Target, an archease from unclassified Candidatus Bathyarchaeota: MQTEESTRGRAGYRFLDHTADVYVEARGASLEEAFEYAALATMEVMTDTGKVAPAIERSIEIEAEDRGSLLYKWLEELIAEFDISGVVYSRFHVTGIEEAEGTLRLKAVAAGEELDPERHDQRTGVKAVTYHMMEVEEQGDGYTLRFVLDV

Starting minibinder, 86 residues: SVMEELEKMLKKLEKKLNLELKGTPIKYIDFDGELGVGYLVEFKEKKTGKQVAAVLLPEEKLMELFNDPEEFEEVMEEALEKYKNQ

The predicted pose of the binder on its target:
């Protein structure tokens, strides 16, 4: 009981010291939850997600050969959509990350809205996520992700 | 305040670099349930407003840099140099 209560507050993200760009650490009790917080942190760099209404939903499916490539493609999908359509997301639900035949498959629903300069903060754009310093760590019954965003 | 001190240091550095520098606090609740703050520093060309670099510093690191202005300048210049070399 106490152990479970203690680990409840271990999901989320924070920004780490780096000499350039943006360095993120995201954690979750599951790989899915860690991916959710990685996405939220990425959106937070671009805008205050607390002001983004979850008005439009999008289903997302990504395939990759390993966890690092999956994280890269997950975040790149969200960055690219902002570049193309101006949509930012404030809620993420990764319903599963499953391995079959050497392939990882992520399924998720994201919710947000088109960025509106009258209502939303415009911080900085994210050009890309990089493989530089990327980490996917499994520890006990939790996961830690670290990655650098090129801004 | 942290933002007031950051703005002071950025104003000084703007003249040296001939750029506009803007700091933005990003507040969040971290995975320990505590309030965290990161400071996004944007480097922009004065005439065009084009962003030529950016870096996000956690508050703890920034507070260390307030006690070492030379290191602060090195961190900012290194961020700019990495951008130029990409």
């Amino acid at each position: 009981m106490q152990t479970e209560e203690s680990t409840r507050g271990r999901a989320g993200y924070r920004f780490l010291d780096h000499t350039a760009d943006v360095y993120v650490e995201a954690r979750g009790a599951s790989l899915e939850e860690a991916f959710e917080y990685a996405a939220l942190a990425t959106m937070e760099v671009m805008t205050d997600t607390g002001k983004v209404a979850p008005a439009i939903e999008r289903s997302i499916e990504i395939e990759a050969e390993d966890r690092g490539s999956l994280l890269y493609k997950w975040l790149e999908e969200l960055i690219a959509e902002f570049d193309i359509s101006g949509v930012v997301y404030s809620r993420f639900h990764v319903t599963g990350i499953e391995e079959a035949e050497g392939t990882l498959r992520l399924k998720a629903v994201a919710a947000g809205e088109e960025l509106d300069p009258e209502r939303h903060d415009q911080r900085t754009g994210v050009k890309a996520v990089t493989y530089h310093m990327m980490e996917v760590e499994e520890q006990g019954d939790g996961y830690t992700l670290r990655f650098v965003l090129d801004v | 305040s942290v933002m007031e001190e950051l703005e002071k240091m950025l104003k000084k550095l703007e003249k040296k670099l001939n750029l506009e520098l803007k700091g933005t606090p990003i507040k969040y609740i971290d995975f320990d349930g505590e309030l965290g703050v990161g400071y996004l520093v944007e480097f922009k060309e004065k005439k065009t407003g084009k962003q030529v670099a950016a870096v996000l510093l956690p508050e703890e690191k920034l507070m260390e840099l307030f006690n070492d202005p030379e290191e602060f300048e090195e961190v900012m210049e290194e961020a700019l140099e990495k951008y130029k070399n990409q």

The site spanned the target's strand from Gly12 to Leu16, the loop from Asp17 to Asp21, a helix bearing Glu44, and the loop at Arg123 and Thr124. All structures and binding effects here are a model's predictions, and none was measured. Below, mutated residues belong to the binder, and the partners they touch belong to the target.

The first round changed loop phenylalanine 31 to arginine. The ring had lain against Arg10 through Arg14, Glu25 and Arg27, and the backbone had hydrogen-bonded to Arg10. The mutant scored far below the starting baseline. No reliable binding mode emerged, perhaps because a positive charge suited this arginine-rich patch poorly.

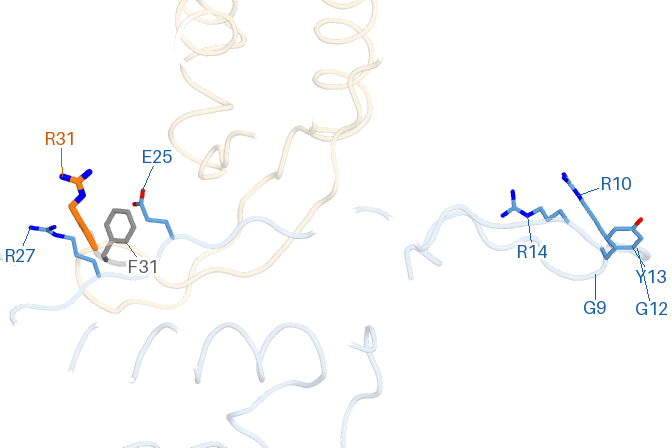
Phenylalanine 31 to arginine near target Arg10, Arg14 and Arg27, with the old side chain gray, the new one orange and target residues blue. Dashes in these pictures mark polar contacts in a single prediction; some don't hold up in repeat predictions, and the text doesn't count them.

Round 2 took isoleucine 26, which rested on Arg123 from the first strand, to leucine. It ranked worse. Leucine kept Arg123 and added Phe15, so the contacts did not explain the drop.

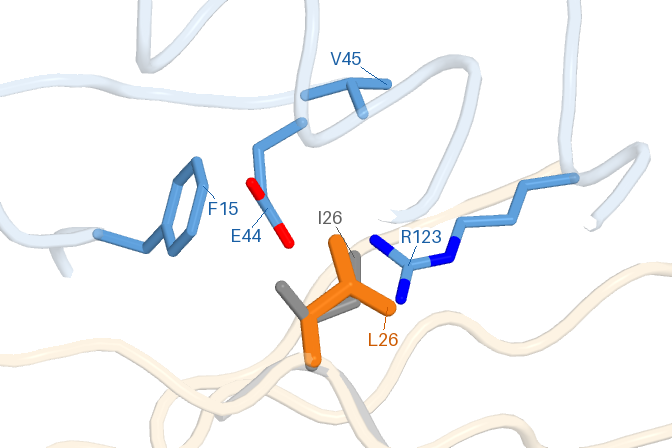
Isoleucine 26 to leucine, with target Phe15 and Arg123.

Round 3 paired phenylalanine 31 to methionine, in the arginine-rich patch, with alanine 54 to tyrosine, where the third strand met Val151. This was a much poorer predicted binder. The model could not place it confidently, and either the lost ring or the added bulk could have been responsible.

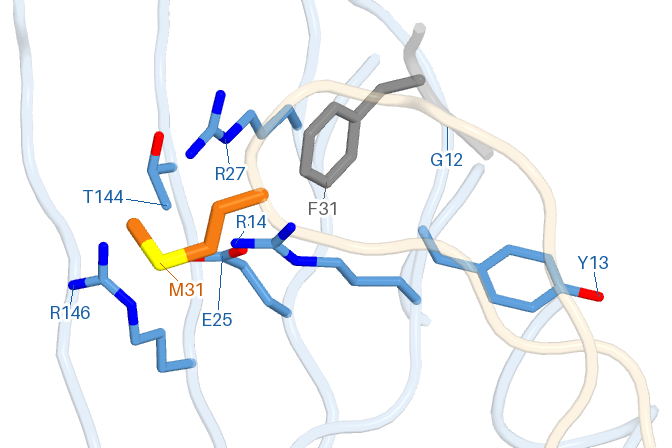
Phenylalanine 31 to methionine, overlaid on the earlier pose near target Arg14 and Arg27.

Next came alanine 79 to proline, at a third-helix position touching Ala20. The ranking hardly moved. Proline preserved that contact, though it often strains helices, and the baseline stood.

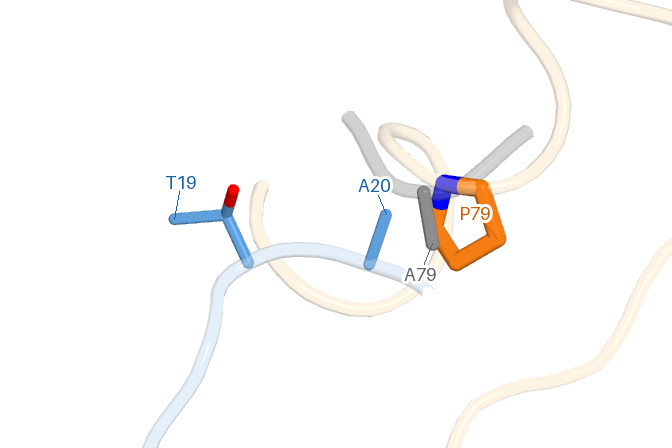
Alanine 79 to proline, with target Thr19 and Ala20.

Round 5 combined loop aspartate 32 to glutamine with third-helix tyrosine 83 to glutamate; the originals had only grazed Gly9 and Lys127, respectively. The pair scored level with the baseline and was not kept. Gln32 found no lasting partner, while Glu83 formed a salt bridge with Lys127, possibly offset by repulsion from Asp21 and Asp150.

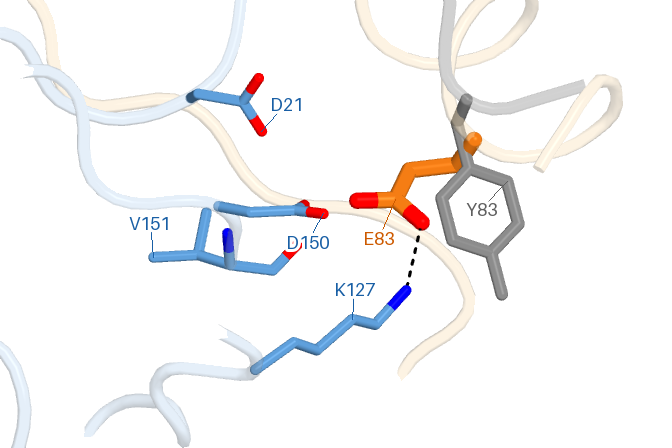
Tyrosine 83 to glutamate among target Asp21, Lys127 and Asp150.

In round 6, second-strand glycine 38, which had no steady partner, went to alanine. This was expected to enhance affinity and became the baseline. The new methyl group met Phe15, plausibly filling a hydrophobic gap, although binder Phe31 lost its backbone bond to Arg10 and binder Val55 slipped off Ala20.

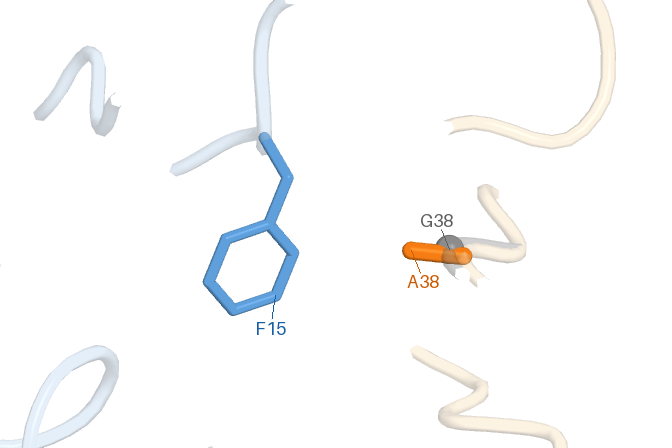
Glycine 38 to alanine, with target Phe15.

Round 7 changed phenylalanine 31, still spread across Arg10 through Arg14, Glu25 and Arg27, to glutamine. The mutant was expected to be a weaker binder. Glutamine hydrogen-bonded to Glu25 but gave up Arg10, Ala11 and Tyr13, suggesting that broad aromatic packing was worth more than a polar bond.

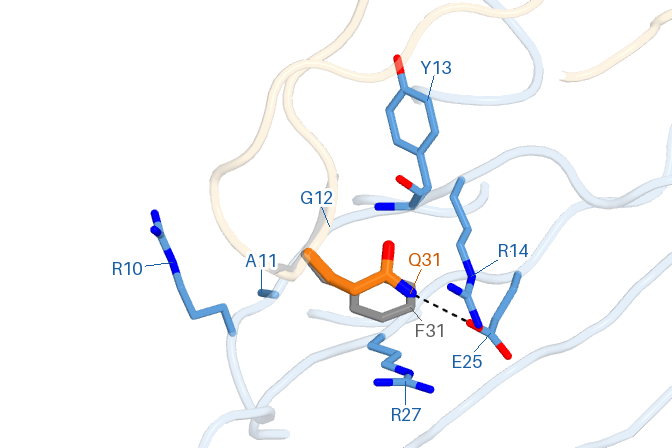
Phenylalanine 31 to glutamine near target Arg14, Glu25 and Arg27.

Round 8 made tyrosine 28 to glutamine in the first strand. Tyrosine had lain along Tyr13, Arg14 and Phe15, hydrogen-bonding to the Phe15 backbone. The mutation ranked better and was carried forward. Glutamine retained those contacts, while binder Lys27 gained a backbone bond to Tyr13 and a salt bridge to Glu44, and Phe31 left Ala11. The slimmer side chain may have let the strand settle closer.

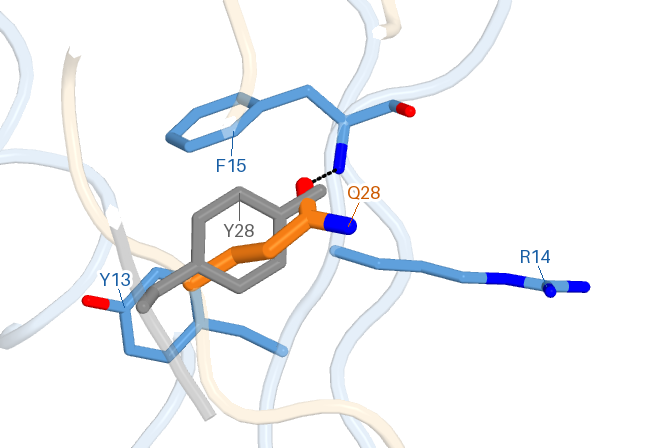
Tyrosine 28 to glutamine along target Tyr13, Arg14 and Phe15.

Round 9 changed second-strand glutamate 42, which brushed Gln122, Arg123 and Thr124, to glutamine. It scored far below the baseline. The model found no convincing pose, a loss those faint contacts did not explain.

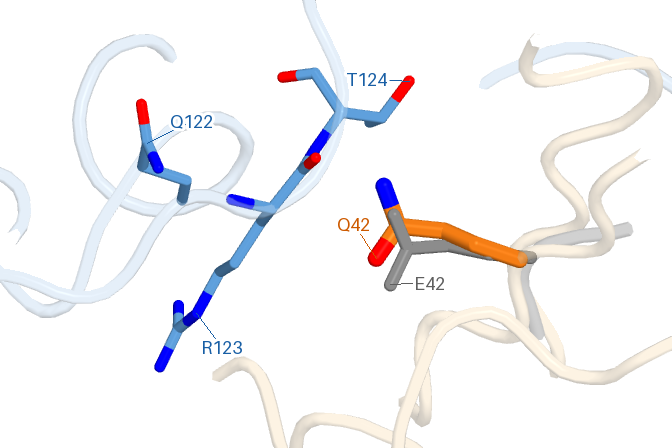
Glutamate 42 to glutamine, overlaid on the earlier pose near target Arg123 and Thr124.

Round 10 coupled glutamate 42 to glutamine, again by the Arg123 loop, with third-strand valine 55 to threonine, where valine had skimmed Thr19. The pair was a better predicted binder, and both mutations entered the baseline. Gln42 hydrogen-bonded to the Arg123 backbone, while Thr55 packed against Ala20 and bonded to its backbone. Threonine, shaped like valine but bearing a hydroxyl, apparently made Gln42 workable, though it was never tried alone.

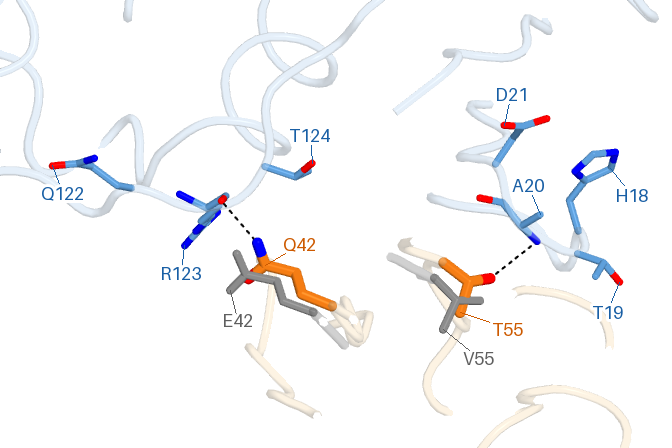
Valine 55 to threonine and glutamate 42 to glutamine, with target Ala20 and Arg123.

Round 11 joined third-strand proline 58 to lysine with third-helix lysine 82 to leucine. Proline had sat against Leu16 and Asp17, and lysine against Ala20. Together they were expected to reduce affinity sharply. With no dependable pose, their effects could not be separated.

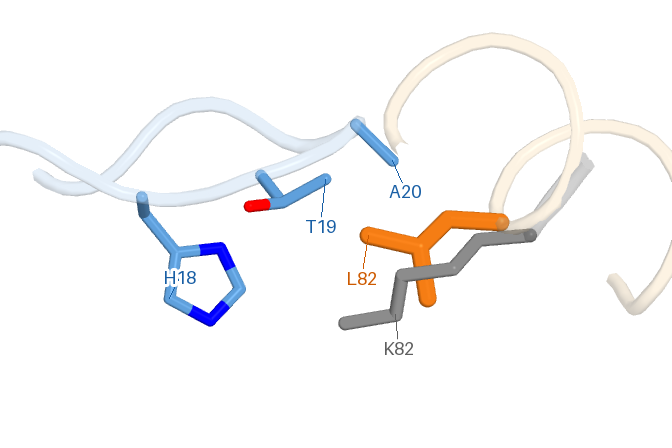
Lysine 82 to leucine, overlaid on the earlier pose near target Thr19 and Ala20.

Round 12 turned first-strand lysine 27 to proline. Lysine had supplied the backbone bond to Tyr13, salt bridges to Glu44 and Asp48, and a hydrogen bond to Thr49. The mutant ranked far worse. Its placement was uncertain, probably because proline lacks both the charge and a backbone NH, and fits strands poorly.

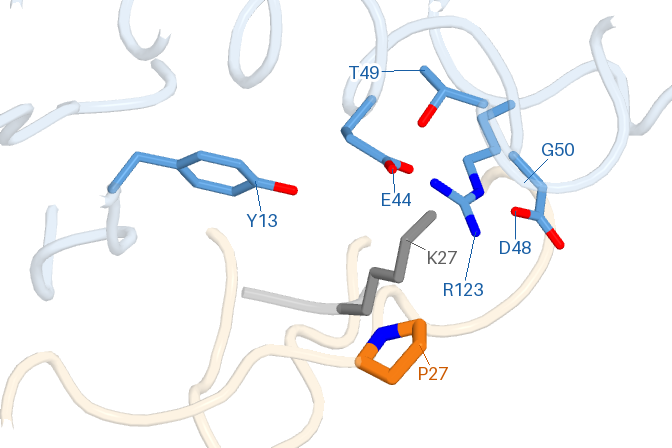
Lysine 27 to proline near target Tyr13, Glu44 and Asp48.

In round 13, glutamine 42, bonded to the Arg123 backbone, went to aspartate. It scored below the baseline. Shorter and unable to donate a hydrogen bond, aspartate only grazed Arg123 and Thr124, a likely cost. Elsewhere, binder Ile29 left Tyr37, while Phe31 reached Ala26 and Lys82 bonded to the Thr19 backbone.

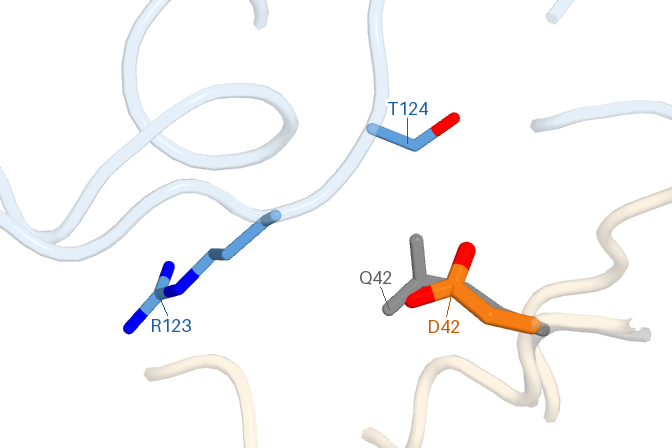
Glutamine 42 to aspartate, with target Arg123 and Thr124.

Round 14 took third-strand leucine 56, nestled against Phe15 and Val22, to phenylalanine. A far poorer predicted binder resulted. It had no trustworthy pose, perhaps because the rigid ring overfilled the space.

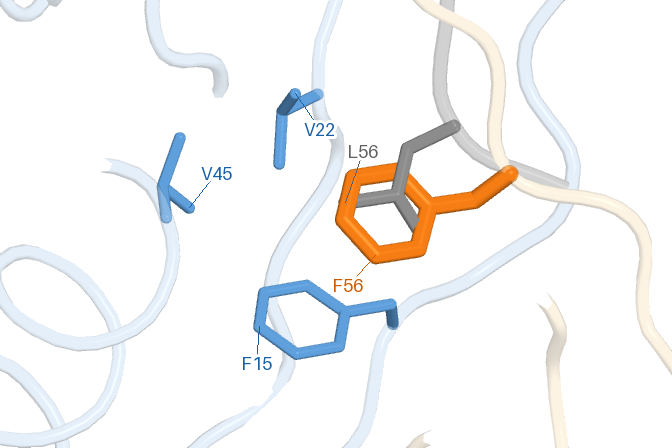
Leucine 56 to phenylalanine among target Phe15, Val22 and Val45.

Round 15 combined isoleucine 26 to valine with alanine 54 to leucine. Isoleucine had by then touched Phe15, Glu44 and Arg123, while alanine lay loosely by Ala20, Asp21 and Val151. The pair ranked much worse. The binder shifted: Val26 lost Glu44, Leu54 only brushed His18 and Thr19, and binder Lys27 let go of Tyr13 and Glu44. New bonds to Asp121 and Thr124 apparently did not compensate, and neither mutation could be singled out.

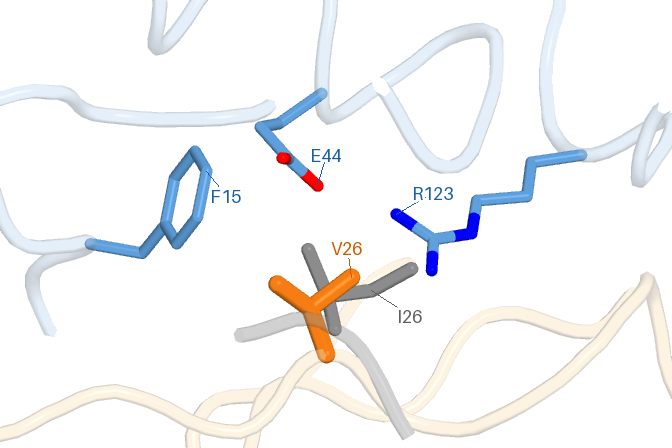
Isoleucine 26 to valine, with target Phe15, Glu44 and Arg123.

Round 16 made phenylalanine 31 to histidine and glutamine 42 to glutamate, altering the ring over the Arg14 patch and the amide bonded to Arg123. The mutant was expected to be a weaker binder. His31 hydrogen-bonded to Arg14 and Glu25 but left Arg10, Gly12 and Tyr13, and Glu42 lost the backbone bond. Binder Thr55 also released its bond to Ala20, and Ile29 left Tyr37. Either mutation could have contributed.

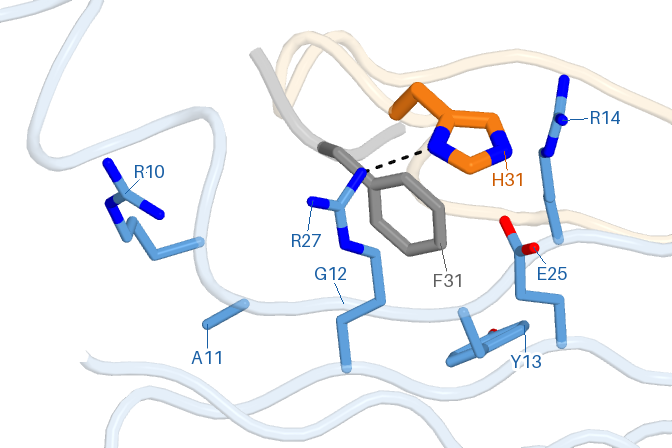
Phenylalanine 31 to histidine near target Arg14, Glu25 and Arg27.

Round 17 changed lysine 82, resting on Ala20, to histidine. It scored above the baseline and was kept. Histidine held the same contact, but binder Ala54 gained a backbone-to-backbone bond with Asp21, Tyr83 also bonded to Asp21, and Thr55 moved its bond from the Ala20 backbone to that of Thr19. The benefit seemed indirect, through better seating of this target loop.

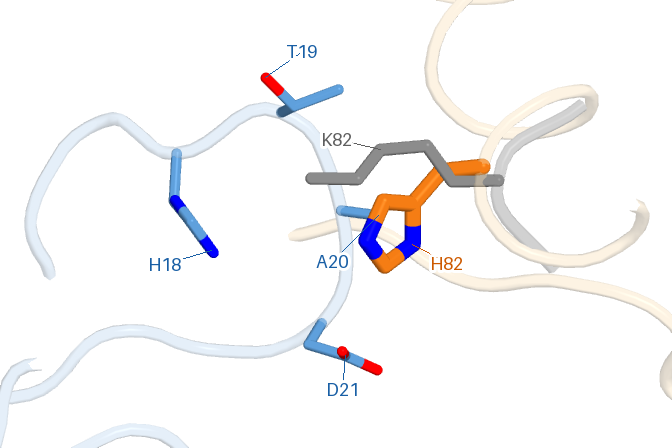
Lysine 82 to histidine beside target Thr19, Ala20 and Asp21.

That mutant was the best overall. Carrying Gln28, Ala38, Gln42, Thr55 and His82, it ranked far better than the start and had a confidently modelled interface.

Final design: SVMEELEKMLKKLEKKLNLELKGTPIKQIDFDGELGVAYLVQFKEKKTGKQVAATLLPEEKLMELFNDPEEFEEVMEEALEHYKNQ

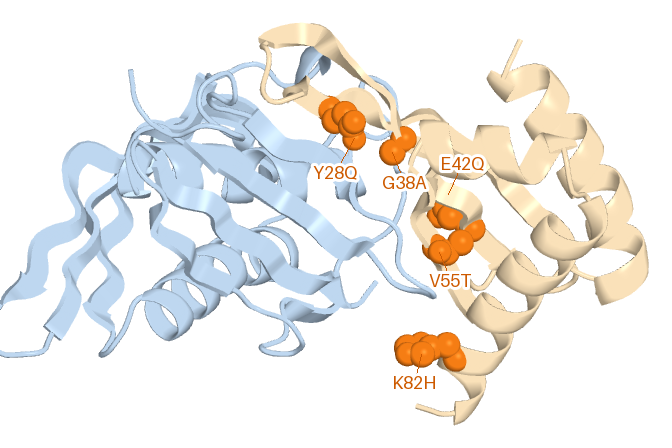
The final complex, with the target pale blue, the binder pale orange and the mutated side chains as orange spheres.

For this target, the predictions favored a binder strand paired with target Tyr13 through the backbones of Lys27 and Ile29, with the lysine's charge reaching target Glu44 and Asp48 and a glutamine at 28 alongside. Target Phe15 was best surrounded by modest aliphatic side chains: binder Ile26, Ala38 and Leu56. Phenylalanine was preferred at 31, covering the target's Arg14 and Arg27 patch. The target's loops suited neutral hydrogen-bonding groups, with binder Gln42 at Arg123, provided Thr55 was present, and Thr55 and Tyr83 at Thr19 and Asp21, supported by His82 on Ala20.

The predictions disfavored polar or charged replacements at 31, proline at 27, leucine at 26, phenylalanine at 56 and aspartate at 42. Enlarging Ala54 or replacing Pro58 also looked risky, although both were tried only alongside other mutations.